The target is a bacterial RNA-binding protein.

Target sequence: MQYTKTSENPIVITIKKMPISLGQFLKFADLVQDGVEAKIVILQGEVKVNDSIETRRGRKLYPKDTVVFRDKTMLLVTGTCP

Starting antibody Fv, with heavy (HC) and light (LC) chains each numbered sequentially: VH: QVQLQESGPGLVAPSQSLSITCTVSGFSISSVAMNWVRQPPGKGLEWLGMIVTNGITEYNSALKSRLSISKDNSKSQVFLKMNSLHTDDTARYYCARFSLISPSYWGQGTTLTVSS VL: DIVLTQSPASLSASVGETVTITCRASGNVRRYVAWYQQKQGKSPQLLVYYSSKLADGVPSRFSGSGSGTQYSLKINSLQPEDFGSYYCQHLFDLQVTFGGGTKLEIK

The two are predicted to dock like this:
């Protein structure tokens, strides 16, 4: 069942400081090359946040938010350091 | 099942206006950008414009003075209006949903003939 | 505005040959390039999106590649059903542009 071993679990992305805007997140996660690309993919409805299409580049993201783009599901968590 | 279906007048005289409606099912037009494309007989594809999710429109710069795109999310309809028609506006007109990272969907198109 | 220069404009090839169609963009389109096949009298059919991803149901003899300003569609082992017109498309910066098309005729 090779198909069930890929893309089933979210990729955990650790962010030191939240909130982070959706546009900044896409750049941070290396999913887009720059802010122009982030604006375009978001505005055209290619990105989901918490299972809903998000069209605002400035959407604030918080711990436990999920982002879906390019068949990647990403779960945002706060960085922890003992 | 995604369907896009264009409906238009078929035959229009020069100098008149064109109105074409695209009726969409299988997805919400409030969530995606919608596009219009035309193809004159025997010629290539020409993008006319789009209406994005927030209602902003972008047009082919060569045609934008004559074009207007609007939508009605509640009726799942996208509208194309083109003023001051010429005979070289004769073409098949398509509505389409394009995606940057996933498959596109096209209607079957509707033919417009501009003839005196 | 981004201009797509597609070449060649027409191409004749034999069944079993491999052909390559190219699409050059006047600016960086970030791999947001699609390729379409169009048979006479039909709507365009998606072959490739995001430069290299094959659409569902498209035979593996089709492949796309490229980045930046240079993109290609390759058809290995041409079949009789592959004749028709081919178009590249970019989707970047709230603009859509099509290449001028390539008419593929089978000898």
């Amino acid at each position: 069942m090779q198909y069930t071993k890929t893309s089933e679990n979210p990729i955990v992305i650790t962010i030191k400081k939240m909130p982070i805007s959706l546009g900044q997140f896409l750049k941070f996660a290396d999913l887009v090359q720059d802010g122009v690309e982030a604006k375009i993919v978001i505005l055209q409805g290619e990105v989901k946040v918490n299972d809903s299409i998000e069209t605002r580049r400035g959407r604030k993201l918080y711990p436990k938010d999920t982002v879906v783009f390019r068949d990647k599901t990403m779960l945002l968590v706060t960085g922890t350091c003992p | 099942q995604v369907q896009l279906q264009e409906s238009g007048p078929g035959l229009v005289a020069p100098s008149q206006s064109l109105s074409i409606t695209c009726t969409v099912s299988g997805f919400s037009i409030s969530s995606v950008a919608m596009n219009w494309v035309r193809q004159p007989p025997g010629k290539g594809l020409e993008w006319l414009g789009m209406i994005v999710t927030n209602g902003i429109t972008e047009y082919n710069s060569a045609l934008k003075s004559r074009l207007s795109i609007s939508k009605d999310n509640s009726k799942s309809q996208v509208f194309l209006k083109m003023n001051s028609l010429h005979t070289d506006d004769t073409a098949r007109y398509y509505c389409a949903r394009f995606s940057l990272i996933s498959p596109s969907y096209w209607g079957q198109g509707t033919t417009l003939t501009v003839s005196s | 505005d981004i201009v797509l220069t597609q070449s060649p404009a027409s191409l004749s090839a034999s069944v079993g040959e491999t052909v390559t169609i190219t699409c050059r963009a006047s600016g960086n389109v970030r791999r947001y390039v699609a390729w379409y096949q169009q048979k006479q009298g039909k709507s365009p059919q998606l072959l490739v999106y995001y430069s290299s991803k094959l659409a569902d149901g498209v035979p593996s003899r089709f492949s796309g590649s490229g980045s930046g300003t240079q993109y290609s569609l390759k058809i290995n082992s041409l079949q009789p059903e592959d004749f028709g017109s081919y178009y590249c498309q970019h989707l970047f910066d709230l603009q859509v542009t099509f290449g001028g098309g390539t008419k593929l005729e089978i000898k």

Every structure and every effect on binding described here is a computed prediction, not a measurement.

Trial 1 combines HC Val32Asn, HC Ala33Gln, HC Met50Ser and LC Leu94Tyr. HC Val32 and Ala33 graze target Gln44, HC Met50 has no stable contact, and LC Leu94 rests against target Leu43 and Gln44. Applied to the starting design, these changes are predicted to strongly disfavor binding. No reliable complex emerges, so there are no new contacts to inspect, though larger side chains at HC 33 and LC 94 might crowd the target helix.

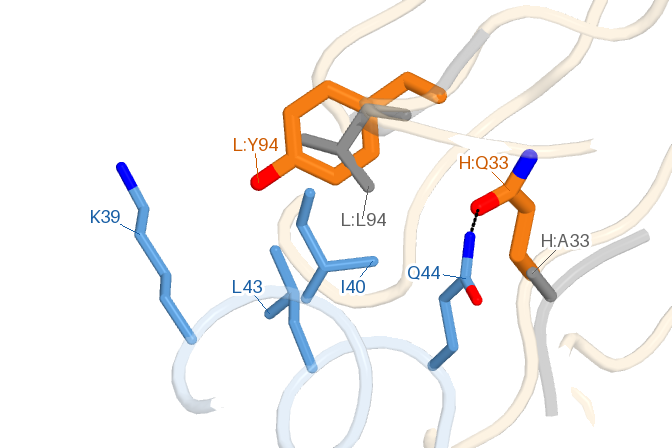
LC Leu94Tyr and HC Ala33Gln near target Leu43 and Gln44, with old side chains gray, new ones orange and target residues blue. Throughout, dashed lines are the polar contacts of just the one model drawn; the description keeps to bonds found in a majority of the models.

Trial 2 makes LC Asn28Leu, Tyr32His and Phe92Tyr. LC Asn28 has no stable contact, LC Tyr32 hydrogen-bonds to target Glu37 and Arg70, and both it and LC Phe92 lie against Glu37. The prediction is a much looser binder than the start. Again the pose is uncertain. Histidine may be too short to reach tyrosine's partners, but its effect is not isolated.

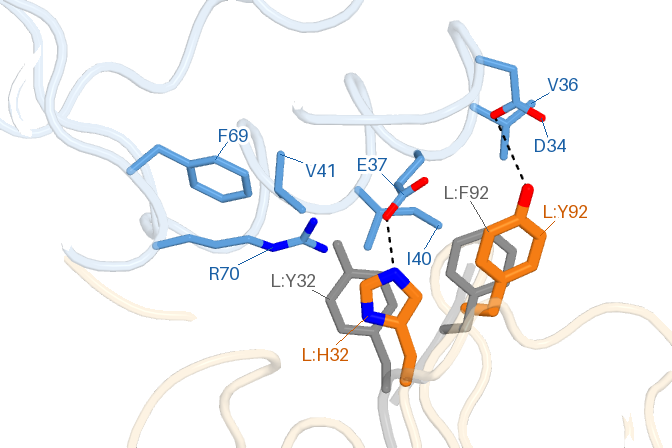
LC Tyr32His and Phe92Tyr with target Glu37, Ile40 and Arg70.

Trial 3 brings HC Ala33Pro, Val52Leu, Ile101Phe and Pro103Ser. HC Ala33 grazes target Gln44, HC Val52 brushes Leu43, HC Ile101 sits against Glu46, Phe69 and Arg70, and HC Pro103 has no stable contact. The predicted complex is tighter, and this becomes the best design so far.

HC Pro33 now presses on target Gln44, while HC Phe101 keeps isoleucine's partners and adds Val41. HC Leu52 and Ser103 make no lasting contact, and LC Tyr32 loses its hydrogen bond to target Arg70. Fuller packing by the two rings plausibly outweighs that loss, though the four changes share the credit.

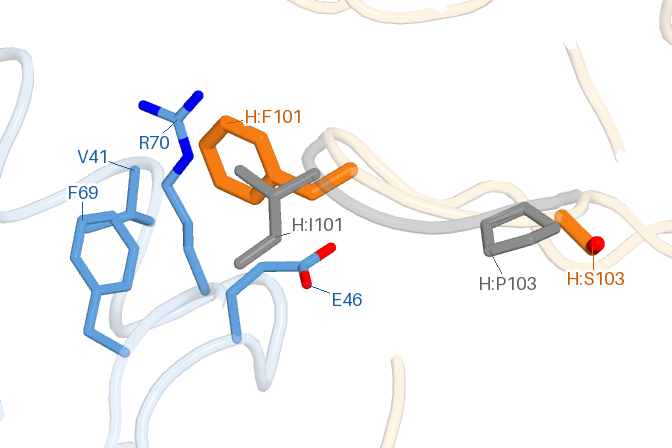
HC Ile101Phe and Pro103Ser with target Val41, Glu46, Phe69 and Arg70.

Trial 4 is HC Ser31Lys, replacing a serine that skims target Gly45 and Ile53. After this change, the binder is expected to bind more loosely. Lysine does pack against Ile53, but bringing a flexible, charged side chain up to a hydrophobic residue may cost more than the contact returns.

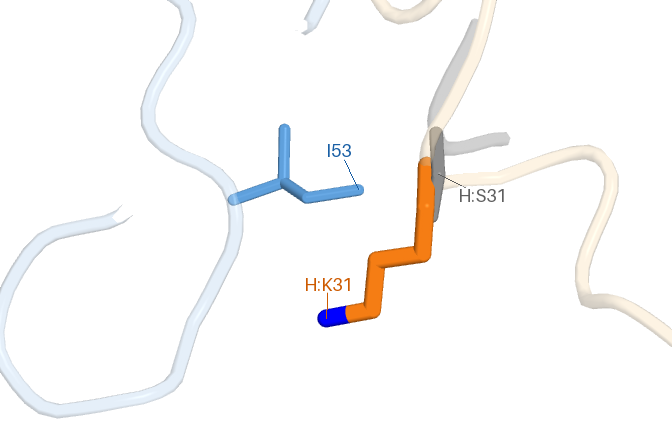
HC Ser31Lys beside target Ile53.

Trial 5 combines HC Leu100Val, LC Tyr32Arg and LC Phe92Trp. HC Leu100 nestles against target Val41, Gln44 and Glu46, LC Tyr32 hydrogen-bonds to Glu37, and LC Phe92 now covers Val36 and Ile40. Modeling suggests that these changes greatly loosen binding, and it yields no dependable pose. Three interface residues change size or shape together, which may spoil the fit to the helix.

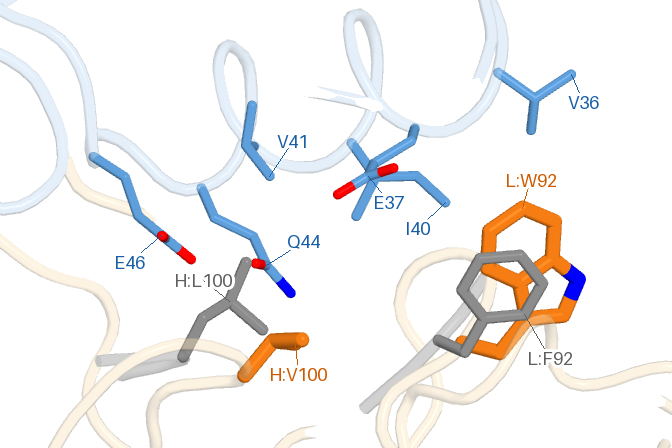
LC Phe92Trp and HC Leu100Val with target Val36, Ile40, Val41 and Gln44.

Trial 6 is HC Thr53Ala. The threonine both hydrogen-bonds to and leans on target Thr55. Applied to the best design so far, the change is predicted to favor binding, and it is carried forward. Alanine only grazes Thr55, so the contacts do not explain the gain. Perhaps the hydrogen bond is worth little in competition with water, and a smaller side chain lets the loop settle.

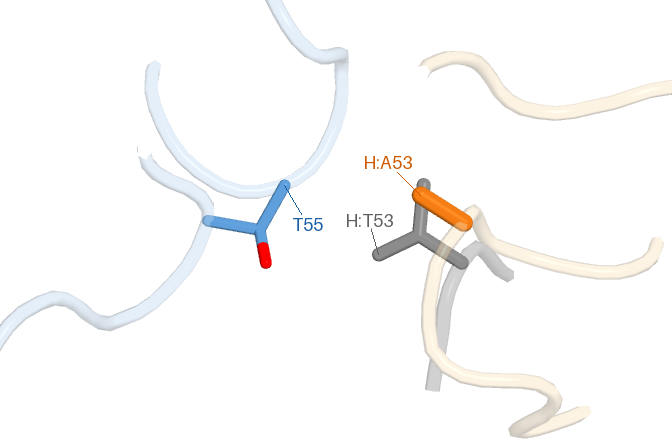
HC Thr53Ala beside target Thr55.

Trial 7 makes HC Pro33Asn, HC Ser99His, HC Leu100Lys and LC Tyr50Trp. HC Pro33 rests on target Gln44, HC Ser99 and the backbone of HC Leu100 hydrogen-bond to Glu46, the leucine side chain meets Val41 and Gln44, and LC Tyr50 lies against Arg70. The outcome is a predicted binder far looser than the best design so far. With no trustworthy pose, one can only suspect that histidine and lysine disturb the close fit around Glu46.

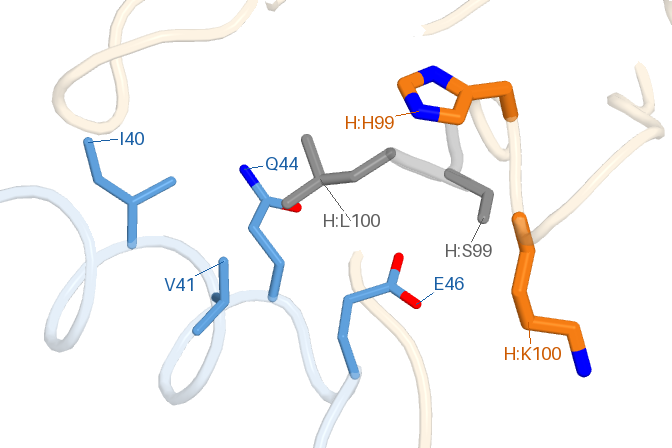
HC Leu100Lys and Ser99His, laid onto the earlier design's pose, with target Val41, Gln44 and Glu46.

Trial 8 restores four starting residues through HC Pro33Ala, Ala53Thr, Phe101Ile and Ser103Pro. HC Pro33 contacts target Gln44, HC Ala53 grazes Thr55, HC Phe101 spans Val41, Glu46, Phe69 and Arg70, and HC Ser103 has no stable partner. The resulting complex is predicted to be much looser.

The grip on target Gln44 fades and HC 101 loses Val41. HC Thr53 hydrogen-bonds to the backbone of target Leu43 and LC Arg30 gains contact with Gln33, evidently without compensating. HC Leu52 is still present, so it seems unable to account for the earlier gains alone.

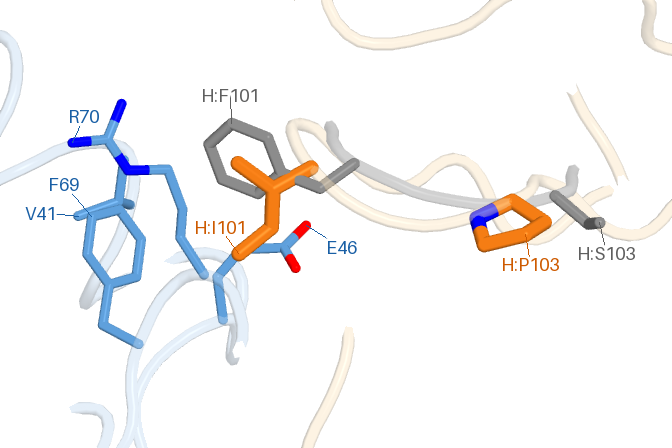
HC Phe101Ile and Ser103Pro with target Val41, Glu46, Phe69 and Arg70.

Trial 9 combines HC Leu100Glu, LC Tyr50Arg and LC Leu94Asn. HC Leu100 sits against target Val41, Gln44 and Glu46, LC Tyr50 against Arg70, and LC Leu94 against Leu43. After these changes, the binder is expected to bind far more loosely. No convincing pose forms. The earlier geometry would put glutamate beside target Glu46 and arginine beside Arg70, making repulsion a reasonable suspect.

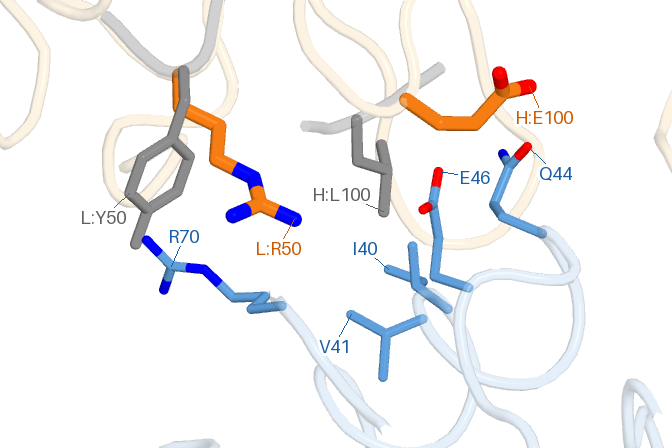
HC Leu100Glu and LC Tyr50Arg, laid onto the earlier design's pose, with target Glu46 and Arg70.

Trial 10 brings HC Asn54Asp, HC Ser102Gly and LC Asp93Ala. Neither HC residue has a stable contact, and LC Asp93 just brushes target Ile40. The modeled complex suggests tighter binding, so all three join the best design so far. Their contacts are essentially unchanged and offer no explanation. Removing a charge near hydrophobic Ile40 could help, as could glycine's extra backbone freedom.

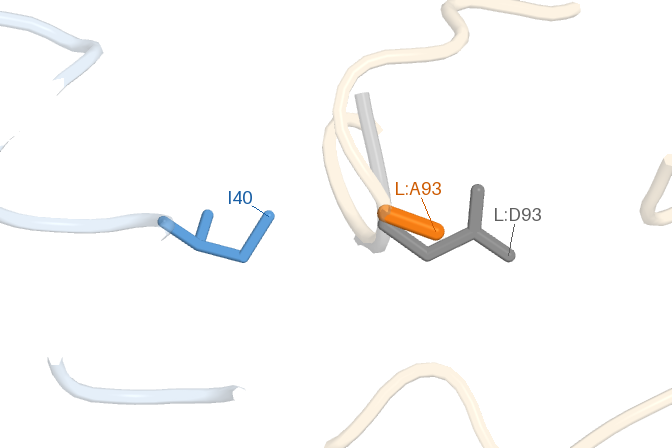
LC Asp93Ala beside target Ile40.

Trial 11 is HC Leu100Phe. The leucine packs against target Val41, Gln44 and Glu46, with a backbone hydrogen bond to Glu46. On the best design so far, this change is predicted to disfavor binding. Phenylalanine keeps those contacts and reaches target Ile40, but LC Leu94 loses its own hold on Ile40. The larger ring may simply displace a neighbor.

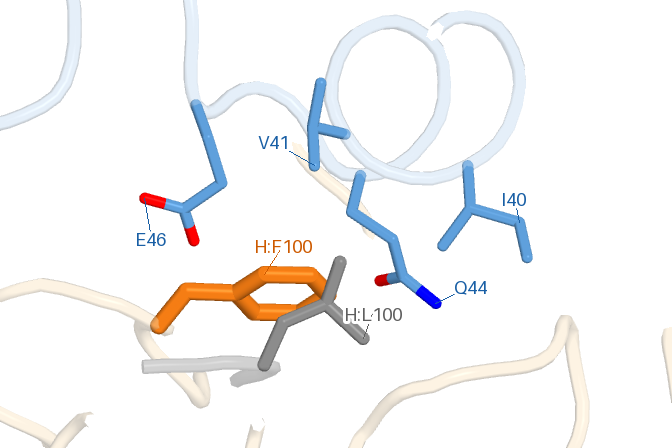
HC Leu100Phe with target Ile40, Val41, Gln44 and Glu46.

Trial 12 makes HC Ser31Asp, HC Pro33Arg and LC Leu91Ile. HC Ser31 now rests on target Ile53, HC Pro33 on Gln44, and LC Leu91 skims Ile40 and Gln44. The prediction is a far looser binder, docked in a different pose. HC Arg33 forms a salt bridge and a hydrogen bond with target Asp30, it and LC Ile91 meet target Gln33, and HC Asp31 has no lasting partner. The new salt bridge apparently cannot replace the original fit.

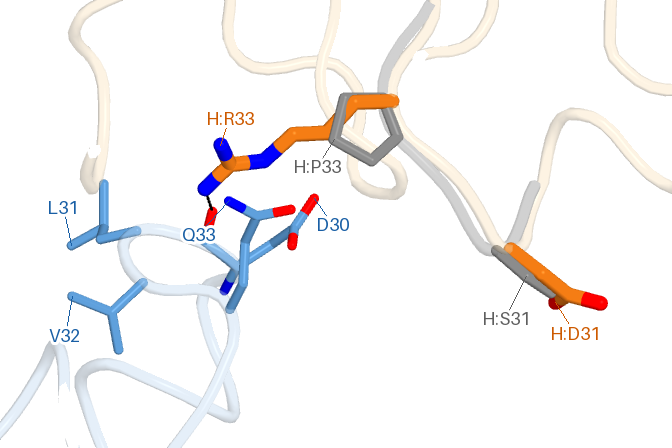
HC Pro33Arg and Ser31Asp with target Asp30 and Gln33, the old binder laid onto the new pose.

Trial 13 combines HC Pro33Gln, HC Leu52Val and LC Ala93Trp. HC Pro33 presses on target Gln44, while HC Leu52 and LC Ala93 lightly touch Leu43 and Ile40, respectively. The complex bearing these changes is predicted to be much looser.

LC Trp93 reaches target Val36 and LC Leu94 gains packing and a backbone hydrogen bond with Gln44. However, HC Gln33 only grazes Gln44, HC Leu100 loses it, and both HC Phe101 and LC Tyr32 lose Val41. Central packing seems to have been traded for less useful contacts.

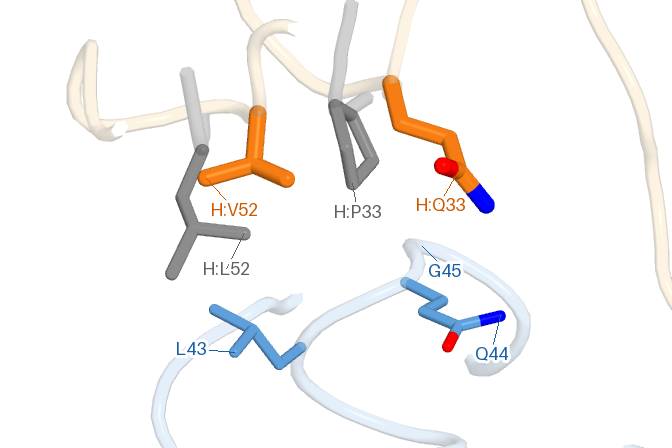
HC Pro33Gln and Leu52Val with target Leu43, Gln44 and Gly45.

Trial 14 is HC Val32Asn alone, at a position that now skims target Ile53. After this change, the binder is expected to bind about as before, and valine stays. Asparagine makes the same slight contact, suggesting that this change was not the main problem in trial 1.

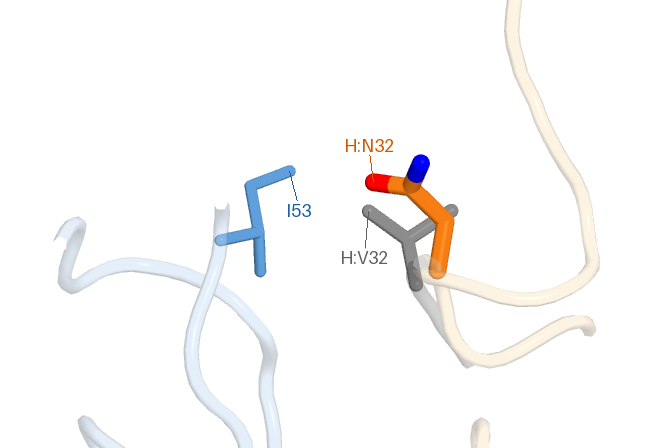
HC Val32Asn near target Ile53.

Trial 15 isolates HC Pro33Gln, replacing the ring that rests on target Gln44. The modeled complex suggests that binding loosens greatly. Glutamine still packs against Gln44, so contact alone does not explain the drop. Proline's compact shape and restrained backbone may be what matters, which fits the poorer predictions for every variant that replaces it.

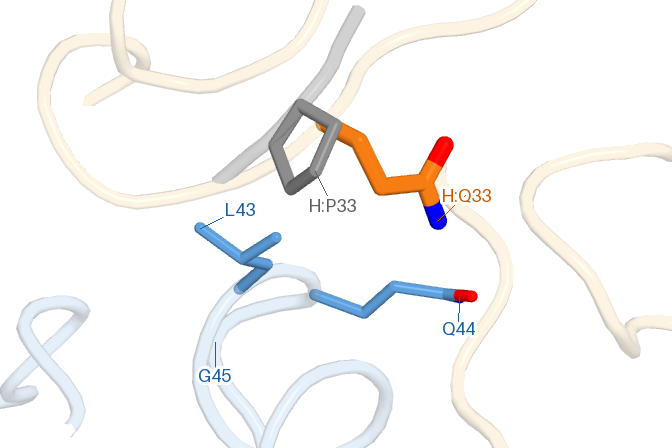
HC Pro33Gln with target Leu43, Gln44 and Gly45.

Trial 16 makes HC Ser31Asp, HC Phe101Asp and LC Tyr50Lys. HC Ser31 contacts target Ile53, HC Phe101 spans Val41, Glu46, Phe69 and Arg70, and LC Tyr50 lies against Arg70. Together, the changes are predicted to strongly disfavor binding. HC Asp31 keeps Ile53 and LC Tyr32 regains its hydrogen bond to Arg70, but HC Asp101 sits near Glu46 and LC Lys50 near Arg70. Swapping aromatic packing for like-charge pairs is the likely cost.

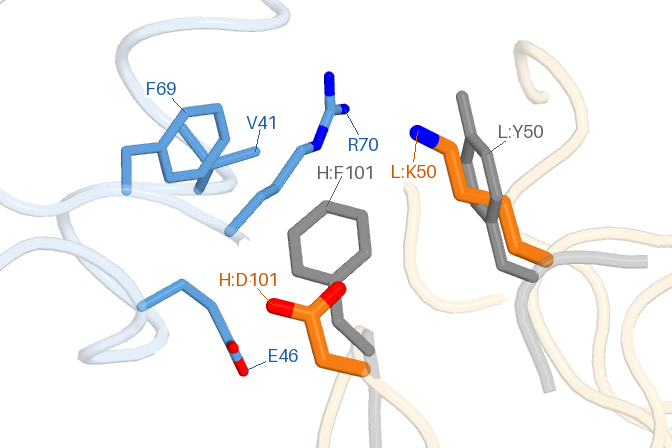
HC Phe101Asp and LC Tyr50Lys with target Glu46, Phe69 and Arg70.

Trial 17 combines HC Leu52Pro, HC Ala53Val, HC Phe101Trp and LC Arg30Leu. HC Leu52 brushes target Leu43, HC Ala53 now packs on Thr55, HC Phe101 fills the space by Val41 and Phe69, and LC Arg30 forms salt bridges with Asp34 and Glu37. The predicted binder is far looser, with no reliable pose. Lost salt bridges, an oversized ring or a distorted loop could each contribute.

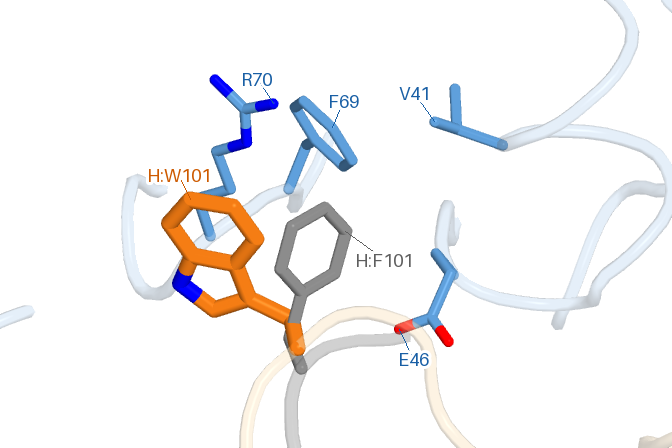
HC Phe101Trp with target Val41, Glu46, Phe69 and Arg70.

Trial 18 brings HC Leu52Ala, HC Leu100Phe, HC Phe101Leu and LC Leu94Asn. HC Leu52 brushes target Leu43, HC Leu100 and Phe101 together cover Val41, Gln44, Glu46, Phe69 and Arg70, and LC Leu94 rests on Ile40 and Leu43. This complex is predicted to be much looser than with the best design so far.

HC Phe100 retains only target Glu46, which HC Leu101 merely grazes. HC Ala52 and LC Asn94 have no stable partners, and HC Ser31 loses Ile53. A new hydrogen bond from LC Tyr50 to target Arg70 seems small compensation for so much lost packing.

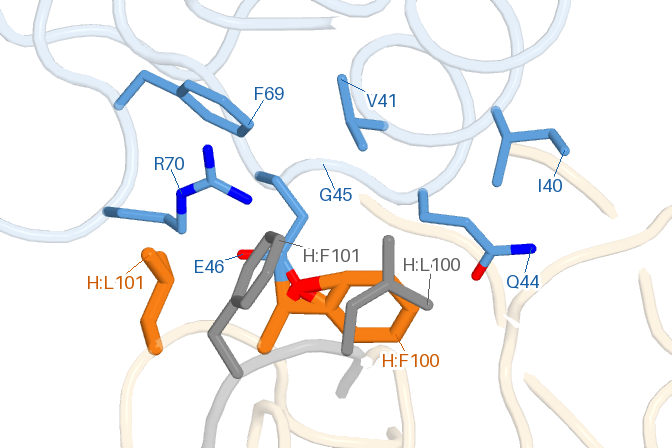
HC Leu100Phe and Phe101Leu with target Val41, Gln44, Glu46 and Phe69.

The best design overall comes from trial 10. It carries HC Ala33Pro, Val52Leu, Thr53Ala, Asn54Asp, Ile101Phe, Ser102Gly and Pro103Ser, plus LC Asp93Ala. It is predicted to bind far better than the start, with moderate confidence in the modeled interface.

Final sequence: VH: QVQLQESGPGLVAPSQSLSITCTVSGFSISSVPMNWVRQPPGKGLEWLGMILADGITEYNSALKSRLSISKDNSKSQVFLKMNSLHTDDTARYYCARFSLFGSSYWGQGTTLTVSS VL: DIVLTQSPASLSASVGETVTITCRASGNVRRYVAWYQQKQGKSPQLLVYYSSKLADGVPSRFSGSGSGTQYSLKINSLQPEDFGSYYCQHLFALQVTFGGGTKLEIK

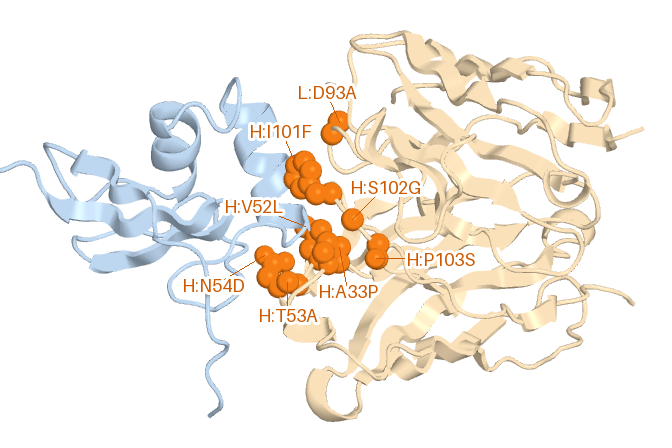
The whole final complex, with the target pale blue, the binder pale orange and side chains that differ from the start as orange spheres.

The predictions favor a binder that covers the target's helix and neighboring Phe69 with closely fitting nonpolar side chains. That means proline at HC 33 against target Gln44, leucine at HC 100 against Val41 and Gln44, and phenylalanine at HC 101 between Val41, Phe69 and Arg70. LC Phe92 and Leu94 cover target Val36, Ile40 and Leu43. Small residues are favored at HC 31 and HC 53, beside target Ile53 and Thr55.

The preferred design also meets the target's charged residues. HC Ser99 and the HC Leu100 backbone hydrogen-bond to Glu46, LC Arg30 pairs with Asp34 and Glu37, LC Tyr32 hydrogen-bonds to Glu37, and LC Tyr50 lies against Arg70. These side chains, like LC Phe92 and Leu94, were changed only in combinations, so their individual worth is less certain than that of HC Pro33 or Leu100.

The predictions argue against replacing HC Pro33, putting a bulky ring at HC 100 or lysine at HC 31, and probably against placing like charges near target Glu46 or Arg70. An added contact or hydrogen bond appears to count for little when it disturbs the packing around it.